# Side-chain changes in a minibinder against an HTH LytTR-type domain-containing protein

The target was an HTH LytTR-type domain-containing protein from Bacillota.

Target sequence: MKLTILQDDAIAEDEIIIRTATRHPRLERLIDLIKQYSITLKAYHNNREYYLPIETIYYIESVDGITYLITEKDSLLCRMSLREIEDSVQHTSFCRISKHMIVNTAHLKAVESYANHRLLLVLKNDDKVLVNRNYVEHLKKQIKKL

Starting binder sequence: MTMEEVEREAERLFREKDAERLIRLLVEFVMEKDIMPLGVFDFFLGDLYEKYGGVSEEQQEELRRRFMEAARREKRRREREERRRRR

Predicted structure:
């Protein structure tokens, strides 16, 4: 892979240009990581307001109508609904896996298949999550990019 | 219990409207398998709500809330027991 960096004081917005003959899986992963880098979510923890880079998020959960962003060390409050978040992170490695949960597939360690098209996800922090049946096919498409 | 046995028992308890035993069953599954509770409720009961109907969104959310609280309580209880055993 060849990296070329061109500095041009005249441009108004930074550009990333990817030239390739074939969009192979490792390149797709790099593209997903680049997309995540540009996205932050507003979050709250210990009376502090954070602009959280989404690549730090392992998963997002909704409990009793309250949305939490889960990172390696913290659980942070988010005032957006899961639907609003899903729209904001579309075309990234984030994937809805149930009515109440969105997972960042960039942080998957393992996937275990069960009979009848069921999946158990193991995240890099060793948390285990069951995938609701209605979301399995969408998740499988996302996993194939890894 | 196997996944299939839990599903069958969950369906039976759902049909009997035995919320207390249903919650206890799912909490025991969560603790035995060390799986996050959030998705477990949707996994076992999502299809049942569609299959049998007659449960309002409010009733579904109330049952989910009770399950989540029970699972968190049981996790905290077992963590306290584990610390005592290490001393």
């Amino acid at each position: 892979m060849k990296l070329t960096i061109l500095q041009d004081d005249a441009i108004a917005e930074d550009e990333i240009i990817i030239r390739t003959a074939t969009r192979h899986p490792r390149l797709e992963r790099l593209i997903d990581l680049i997309k995540q880098y540009s996205i932050t979510l507003k979050a709250y923890h210990n009376n502090r307001e954070y602009y959280l880079p989404i690549e730090t998020i392992y998963y997002i959960e909704s409990v009793d109508g309250i949305t939490y962003l889960i990172t390696e060390k913290d659980s942070l409050l988010c005032r957006m609904s899961l639907r609003e978040i899903e729209d904001s992170v579309q075309h990234t490695s984030f994937c809805r896996i149930s009515k109440h949960m969105i997972v960042n597939t960039a942080h998957l360690k393992a996937v275990e298949s069960y009979a009848n098209h069921r999946l158990l996800l193991v995240l890099k922090n060793d948390d285990k999550v069951l995938v609701n049946r209605n979301y399995v096919e969408h998740l499988k498409k996302q996993i194939k990019k890894l | 219990m196997t996944m299939e046995e839990v599903e069958r028992e969950a369906e039976r308890l759902f049909r009997e409207k035995d919320a207390e035993r249903l919650i206890r069953l799912l909490v025991e599954f969560v603790m035995e398998k060390d799986i996050m509770p959030l998705g477990v409720f949707d996994f076992f009961l999502g299809d049942l709500y569609e299959k049998y109907g007659g449960v309002s969104e409010e009733q579904q959310e109330e049952l989910r809330r009770r399950f989540m609280e029970a699972a968190r309580r049981e996790k905290r209880r077992r963590e306290r027991e584990e610390r005592r055993r290490r001393r």

All structures here were modeled, so read every effect on binding as a prediction, not a measurement.

## Trial 1: lysine 33 to tryptophan

Changing lysine 33 to tryptophan, in the binder's second helix, had a positive predicted effect. The lysine had only grazed target Lys128. The tryptophan rested against target Tyr114, and its backbone formed a hydrogen bond to Lys128. A broad aromatic ring probably suited this spot better than a positive charge beside another lysine. Elsewhere, binder Glu4 gained a salt bridge to target Arg118, while binder Arg64 lost its hydrogen bond to target His100. This variant became the current lead.

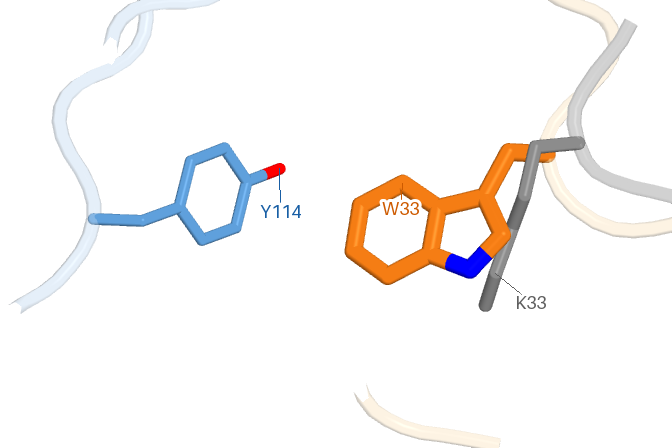
Lysine 33 to tryptophan beside target Tyr114, with the old side chain in gray, the new one in orange and the target in blue. Each close-up shows one of several predicted models, with close polar atoms joined by dashes; some don't hold up in repeat predictions, and the text doesn't count them.

## Trial 2: methionine 36 to lysine

Computed binding stayed about level when a binder loop was changed from methionine 36 to lysine. The methionine had lain against target Tyr59, Asp127, Lys128 and Val129. Lysine kept most of that packing and the backbone-to-backbone hydrogen bond with Lys128, and added a hydrogen bond to Tyr59. Its long carbon chain could apparently stand in for methionine, but the change was not kept.

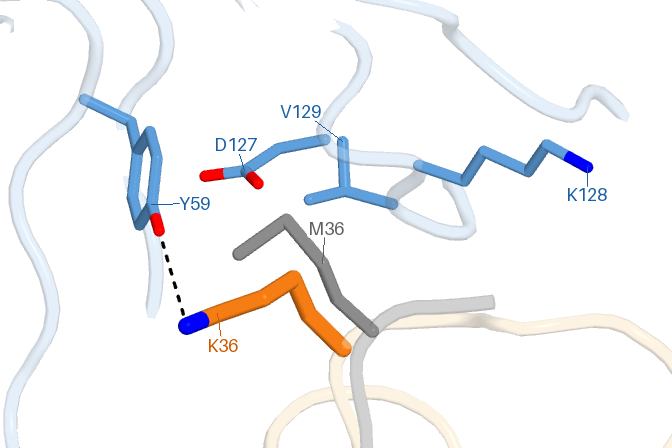
Methionine 36 to lysine, with target Tyr59, Asp127, Lys128 and Val129.

## Trial 3: methionine 3 to leucine

In the binder's first helix, changing methionine 3 to leucine made little difference to the prediction. Methionine had reached target Tyr114, Arg118 and Leu130, and the shorter leucine held on to Tyr114 and Arg118. Another aliphatic side chain seemed adequate here, even without the Leu130 contact. The current lead retained Met3.

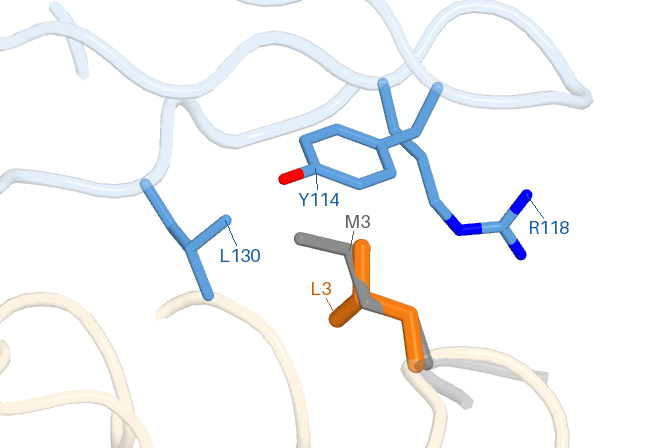
Methionine 3 to leucine, near target Tyr114, Arg118 and Leu130.

## Trial 4: arginine 64 to asparagine

The change of arginine 64 to asparagine, in the binder's fourth helix, came out roughly even in the prediction. Arginine had leaned on target His100, which asparagine scarcely reached. New contacts elsewhere, including a salt bridge from binder Asp42 to target Lys99, may have offset this and other losses. Arg64 stayed.

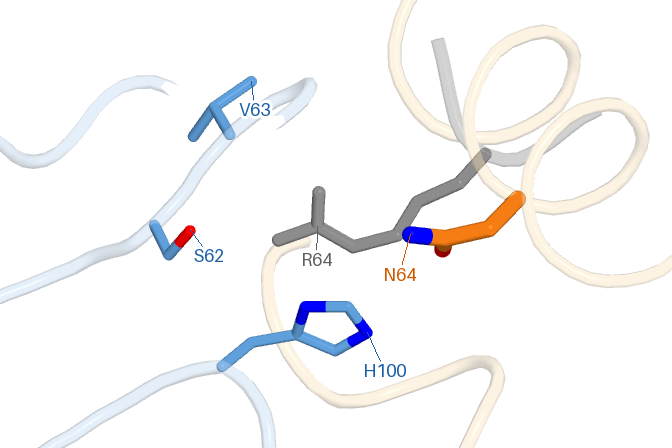
Arginine 64 to asparagine, with target Ser62, Val63 and His100.

## Trial 5: aspartate 42 to threonine

Computed binding went down on changing aspartate 42 to threonine in the binder's third helix. Aspartate had both packed against target His100 and hydrogen-bonded to it. Threonine did neither and merely brushed target Asn132. Being small and polar was apparently insufficient, perhaps because a hydroxyl lacks the reach and charge of a carboxylate. The change was dropped.

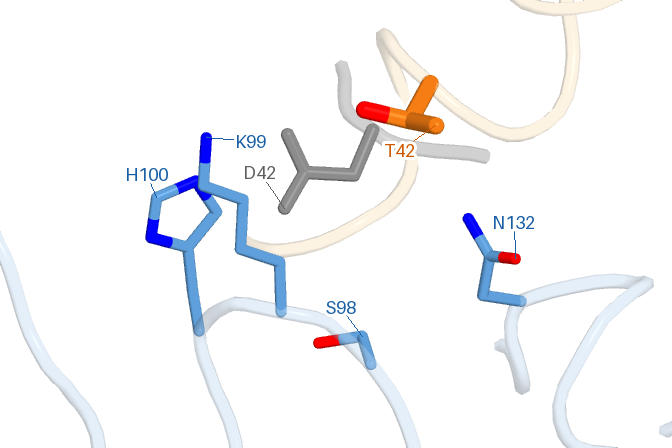
Aspartate 42 to threonine, with target Ser98, Lys99, His100 and Asn132.

## Trial 6: glycine 39 to glutamine

Changing glycine 39 to glutamine, also in the binder's third helix, was predicted to destabilize the complex. Glycine had made only a glancing contact with target Met101, whereas glutamine pressed against target Met101 and Leu130 and hydrogen-bonded to Ser98. However, binder Asp42 lost its packing against target His100. The added bulk may have disturbed how the helix sat, outweighing the new contacts. The current lead kept its glycine.

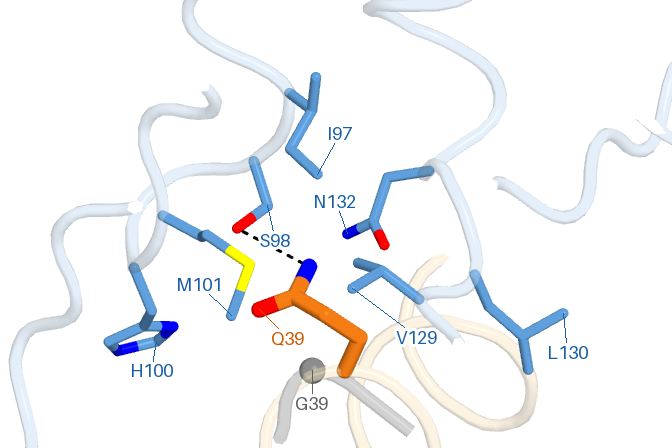
Glycine 39 to glutamine, among target residues including Ser98, His100, Met101 and Leu130.

## Trial 7: methionine 3 to tyrosine

The binder came out behind in the prediction after a change of methionine 3 to tyrosine. The ring preserved contact with target Tyr114 and Leu130 but gave up Arg118. Binder Trp33 also lost its packing against Tyr114 and its backbone hydrogen bond to target Lys128. Since leucine had been tolerated, a plausible reading was that the larger, stiffer tyrosine competed with Trp33 for room. Met3 remained.

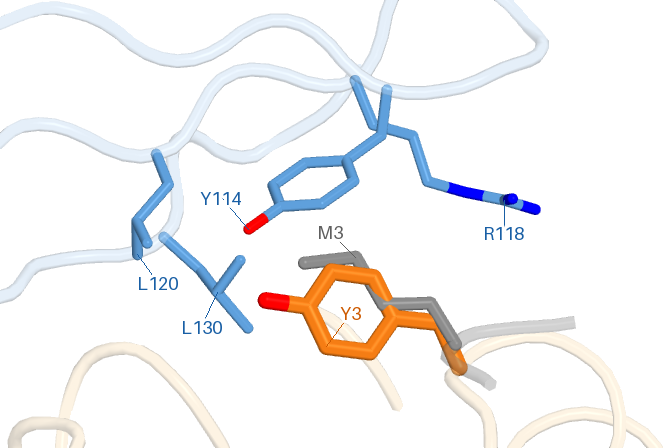
Methionine 3 to tyrosine, with target Tyr114, Arg118, Leu120 and Leu130.

## Trial 8: tryptophan 33 to histidine

Changing the binder's tryptophan 33 to histidine was expected to reduce affinity. The packing against target Tyr114 and the backbone hydrogen bond to target Lys128 disappeared, leaving a faint Lys128 contact like that of the original lysine. Histidine is aromatic too, but its smaller, more polar ring probably could not span the gap to Tyr114. Tryptophan was retained.

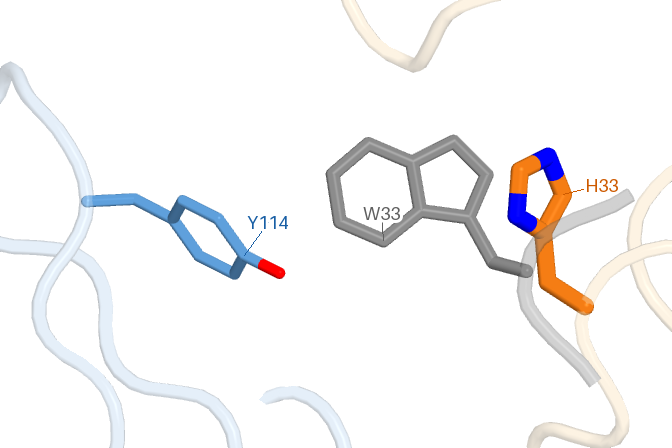
Tryptophan 33 to histidine, beside target Tyr114.

## Trial 9: glutamate 61 to proline

The predicted effect of changing glutamate 61 to proline, in the binder's fourth helix, was about neutral. Glutamate had only skimmed target Asp64 and His100, and proline stayed at the fringe of Asp64. Salt bridges from binder Glu57 to target Lys99 and from binder Arg65 to target Asp64 were lost, and proline usually strains a helix. The contacts did not explain why this was tolerated. The current lead was unchanged.

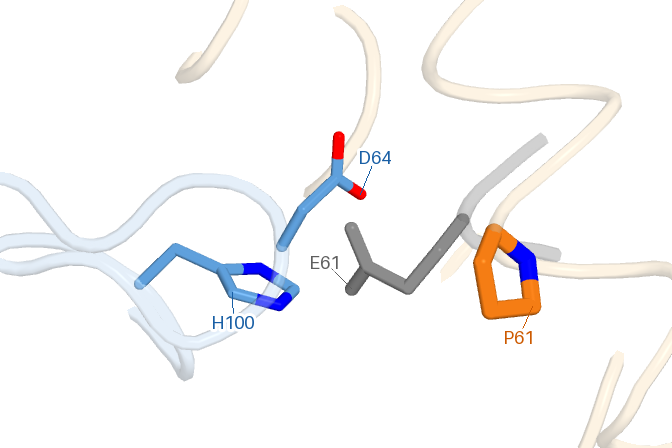
Binder glutamate 61 to proline, with target Asp64 and His100.

## Trial 10: leucine 38 to phenylalanine

Changing leucine 38 to phenylalanine in the binder's third helix left computed binding much as it was. Both side chains sat against target Glu61 and Met101, and the ring also reached target Tyr59. Binder Met36 lost its own Tyr59 contact, however, so packing seemed to have passed from one binder residue to another. Leu38 stayed in place.

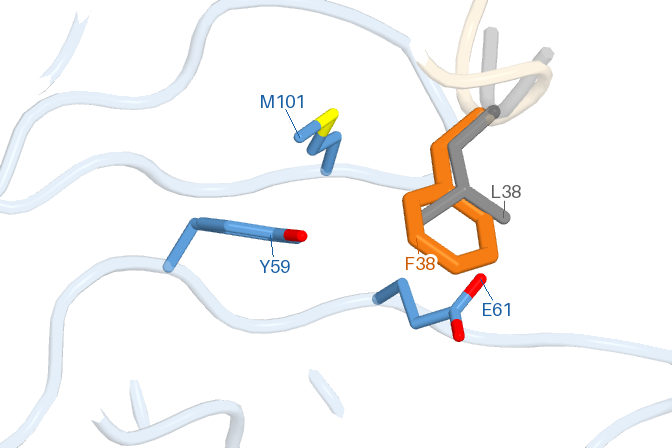
Leucine 38 to phenylalanine, with target Tyr59, Glu61 and Met101.

## Trial 11: aspartate 42 to tyrosine

For the binder change of aspartate 42 to tyrosine, the predicted effect was negative. Tyrosine still lay against target His100 but did not reproduce the hydrogen bond, and binder Leu38 lost its packing with target Met101. Together with the threonine result, this suggested that the polar interaction mattered more than simply covering His100. The change was discarded.

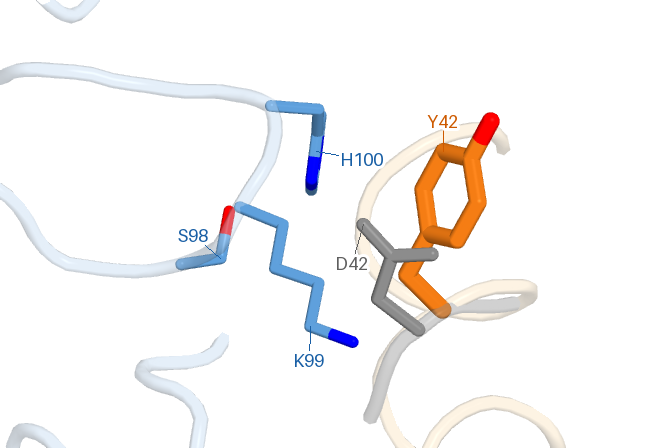
Aspartate 42 to tyrosine, near target Ser98, Lys99 and His100.

## Trial 12: aspartate 42 to leucine

With aspartate 42 changed to leucine, the binder came out far behind in the prediction. It could not be placed reliably on the target, so its contacts were unknown. Leucine resembles aspartate in shape, but its side chain cannot hydrogen-bond to target His100, and it may have been a poor match for this polar patch. Asp42 was kept.

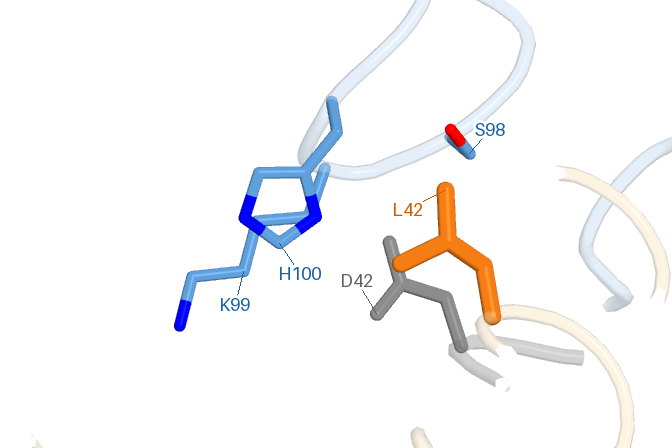
Aspartate 42 to leucine, with the variant overlaid on the current lead's pose beside target Ser98, Lys99 and His100.

## Trial 13: glycine 39 to valine

A change of glycine 39 to valine in the binder sent computed binding down. Where glycine had hardly met target Met101, valine contacted Met101, Val129 and Leu130. Meanwhile, binder Leu38 came away from target Glu61 and Met101, and binder Arg64 from target His100. As with glutamine, a side chain here seemed to gain contacts at its neighbors' expense. Gly39 remained.

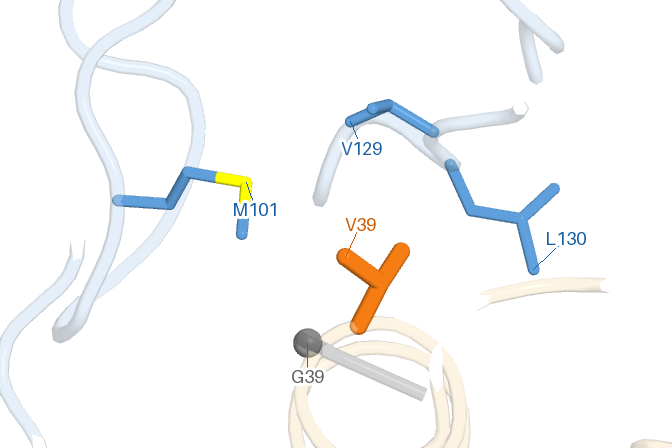
Glycine 39 to valine, with target Met101, Val129 and Leu130.

## Trial 14: phenylalanine 43 to histidine

Changing phenylalanine 43 to histidine in the binder's third helix was predicted to stabilize the complex. Phenylalanine had rested against target Arg118, Leu130 and Arg133. Histidine kept the Arg118 and Leu130 packing and added a hydrogen bond to the backbone of target Val131, which a phenyl ring cannot supply. A ring with polar nitrogens probably fitted this partly hydrophobic, partly polar surface better.

Binder Glu50 and Gln60 also gained hydrogen bonds to target Asn134 and Lys99, respectively. Binder Phe44 picked up contact with target Leu130 as binder Phe29 lost it, and binder Glu4 lost its salt bridge to target Arg118. The variant, carrying Trp33 and His43, became the current lead.

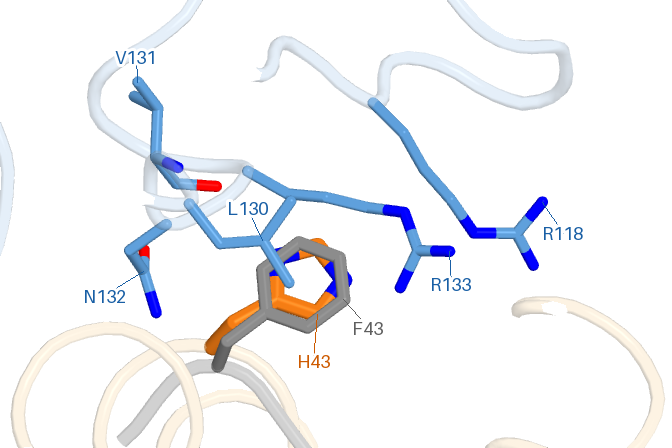
Phenylalanine 43 to histidine, with target Arg118, Leu130, Val131, Asn132 and Arg133.

## Trial 15: glutamate 61 to tyrosine

Changing the binder's glutamate 61 to tyrosine was expected to reduce affinity. Glutamate had sat close to the similarly charged target Asp64, and tyrosine replaced that pairing with packing. Yet binder Arg64 and Arg65 lost their salt bridges to Asp64, and binder Gln60 lost its hydrogen bond to target Lys99. The bulky ring may have disrupted more than the relief of repulsion was worth. The change was not adopted.

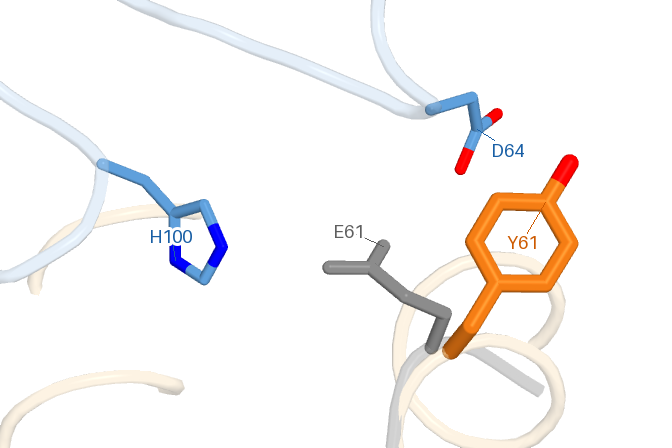
Binder glutamate 61 to tyrosine, near target Asp64 and His100.

## Trial 16: glutamate 4 to lysine

In the binder's first helix, changing glutamate 4 to lysine had a negative predicted effect. Neither side chain made more than marginal contact with target Arg118, and the contact that disappeared was elsewhere, the hydrogen bond from binder Gln60 to target Lys99. Local contacts explained little, though a positive charge near Arg118 could have been repelled. The current lead stood.

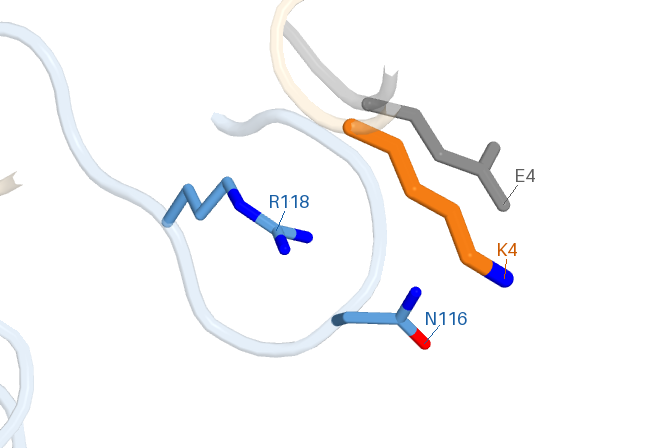
Glutamate 4 to lysine, with target Asn116 and Arg118.

## Trial 17: glutamate 4 to aspartate

Computed binding went up when the binder's glutamate 4 was changed to aspartate. Glutamate had hardly engaged target Arg118, but aspartate formed a salt bridge with it and a hydrogen bond to target Asn116. Binder His43 gained a hydrogen bond to Arg118 as well. The glutamate's salt bridge had come and gone across earlier models, so the shorter, less flexible acid may have held the same charge in a better position. This change was kept.

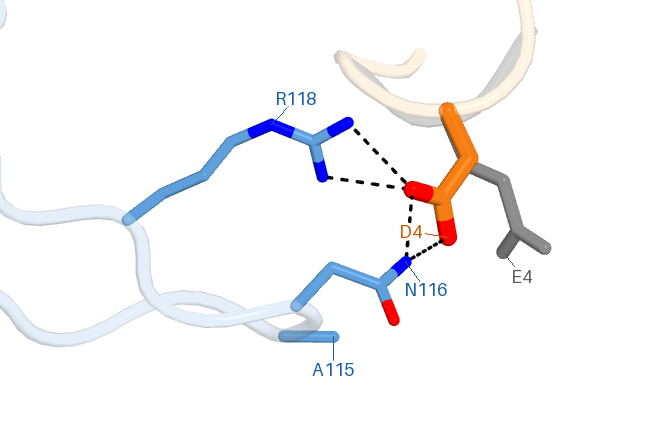
Glutamate 4 to aspartate, with target Ala115, Asn116 and Arg118.

## The resulting design

The best design combined lysine 33 to tryptophan, phenylalanine 43 to histidine and glutamate 4 to aspartate. It came out far ahead of the starting binder in the prediction, and its interface was modeled with confidence.

Final binder sequence: MTMDEVEREAERLFREKDAERLIRLLVEFVMEWDIMPLGVFDHFLGDLYEKYGGVSEEQQEELRRRFMEAARREKRRREREERRRRR

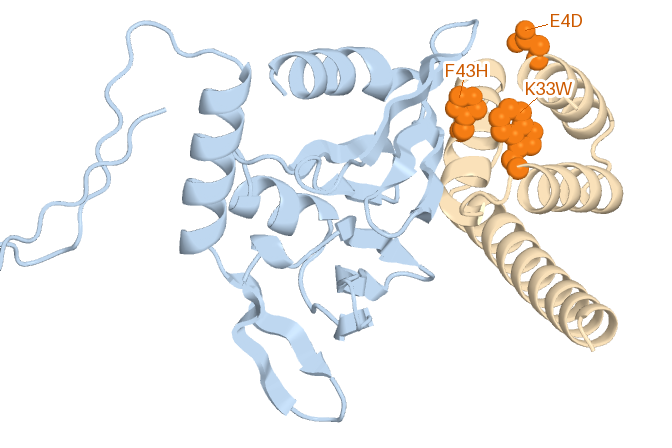
The whole final complex, with the target in pale blue, the binder in pale orange and the side chains that differ from the start as orange spheres.

## What this target wants from a binder

The predictions favored a large aromatic residue at binder position 33 against target Tyr114, with an aliphatic methionine or leucine at position 3. Binder Ile35, Met36 and Leu38 supplied further packing, and the backbone of Met36 paired with that of target Lys128. Lysine at 36 and phenylalanine at 38 were tolerated without a predicted gain.

Among polar contacts, the models preferred binder Asp4 facing target Asn116 and Arg118, and binder His43 packing against target Leu130 while hydrogen-bonding to Arg118 and the Val131 backbone. Binder Asp42, hydrogen-bonded to target Ser98 and His100 in the final model, outperformed every replacement tried. Salt bridges also joined binder Glu7 and Asp47 to target Arg133, though neither position was varied.

The predictions argued against giving up the carboxylate at binder position 42, adding bulk at Gly39, placing lysine at 4, shrinking the ring at 33, or putting tyrosine at 3 or 61. Overall, they favored side chains that added a well-matched contact while leaving room for the neighbors that already carried the interface.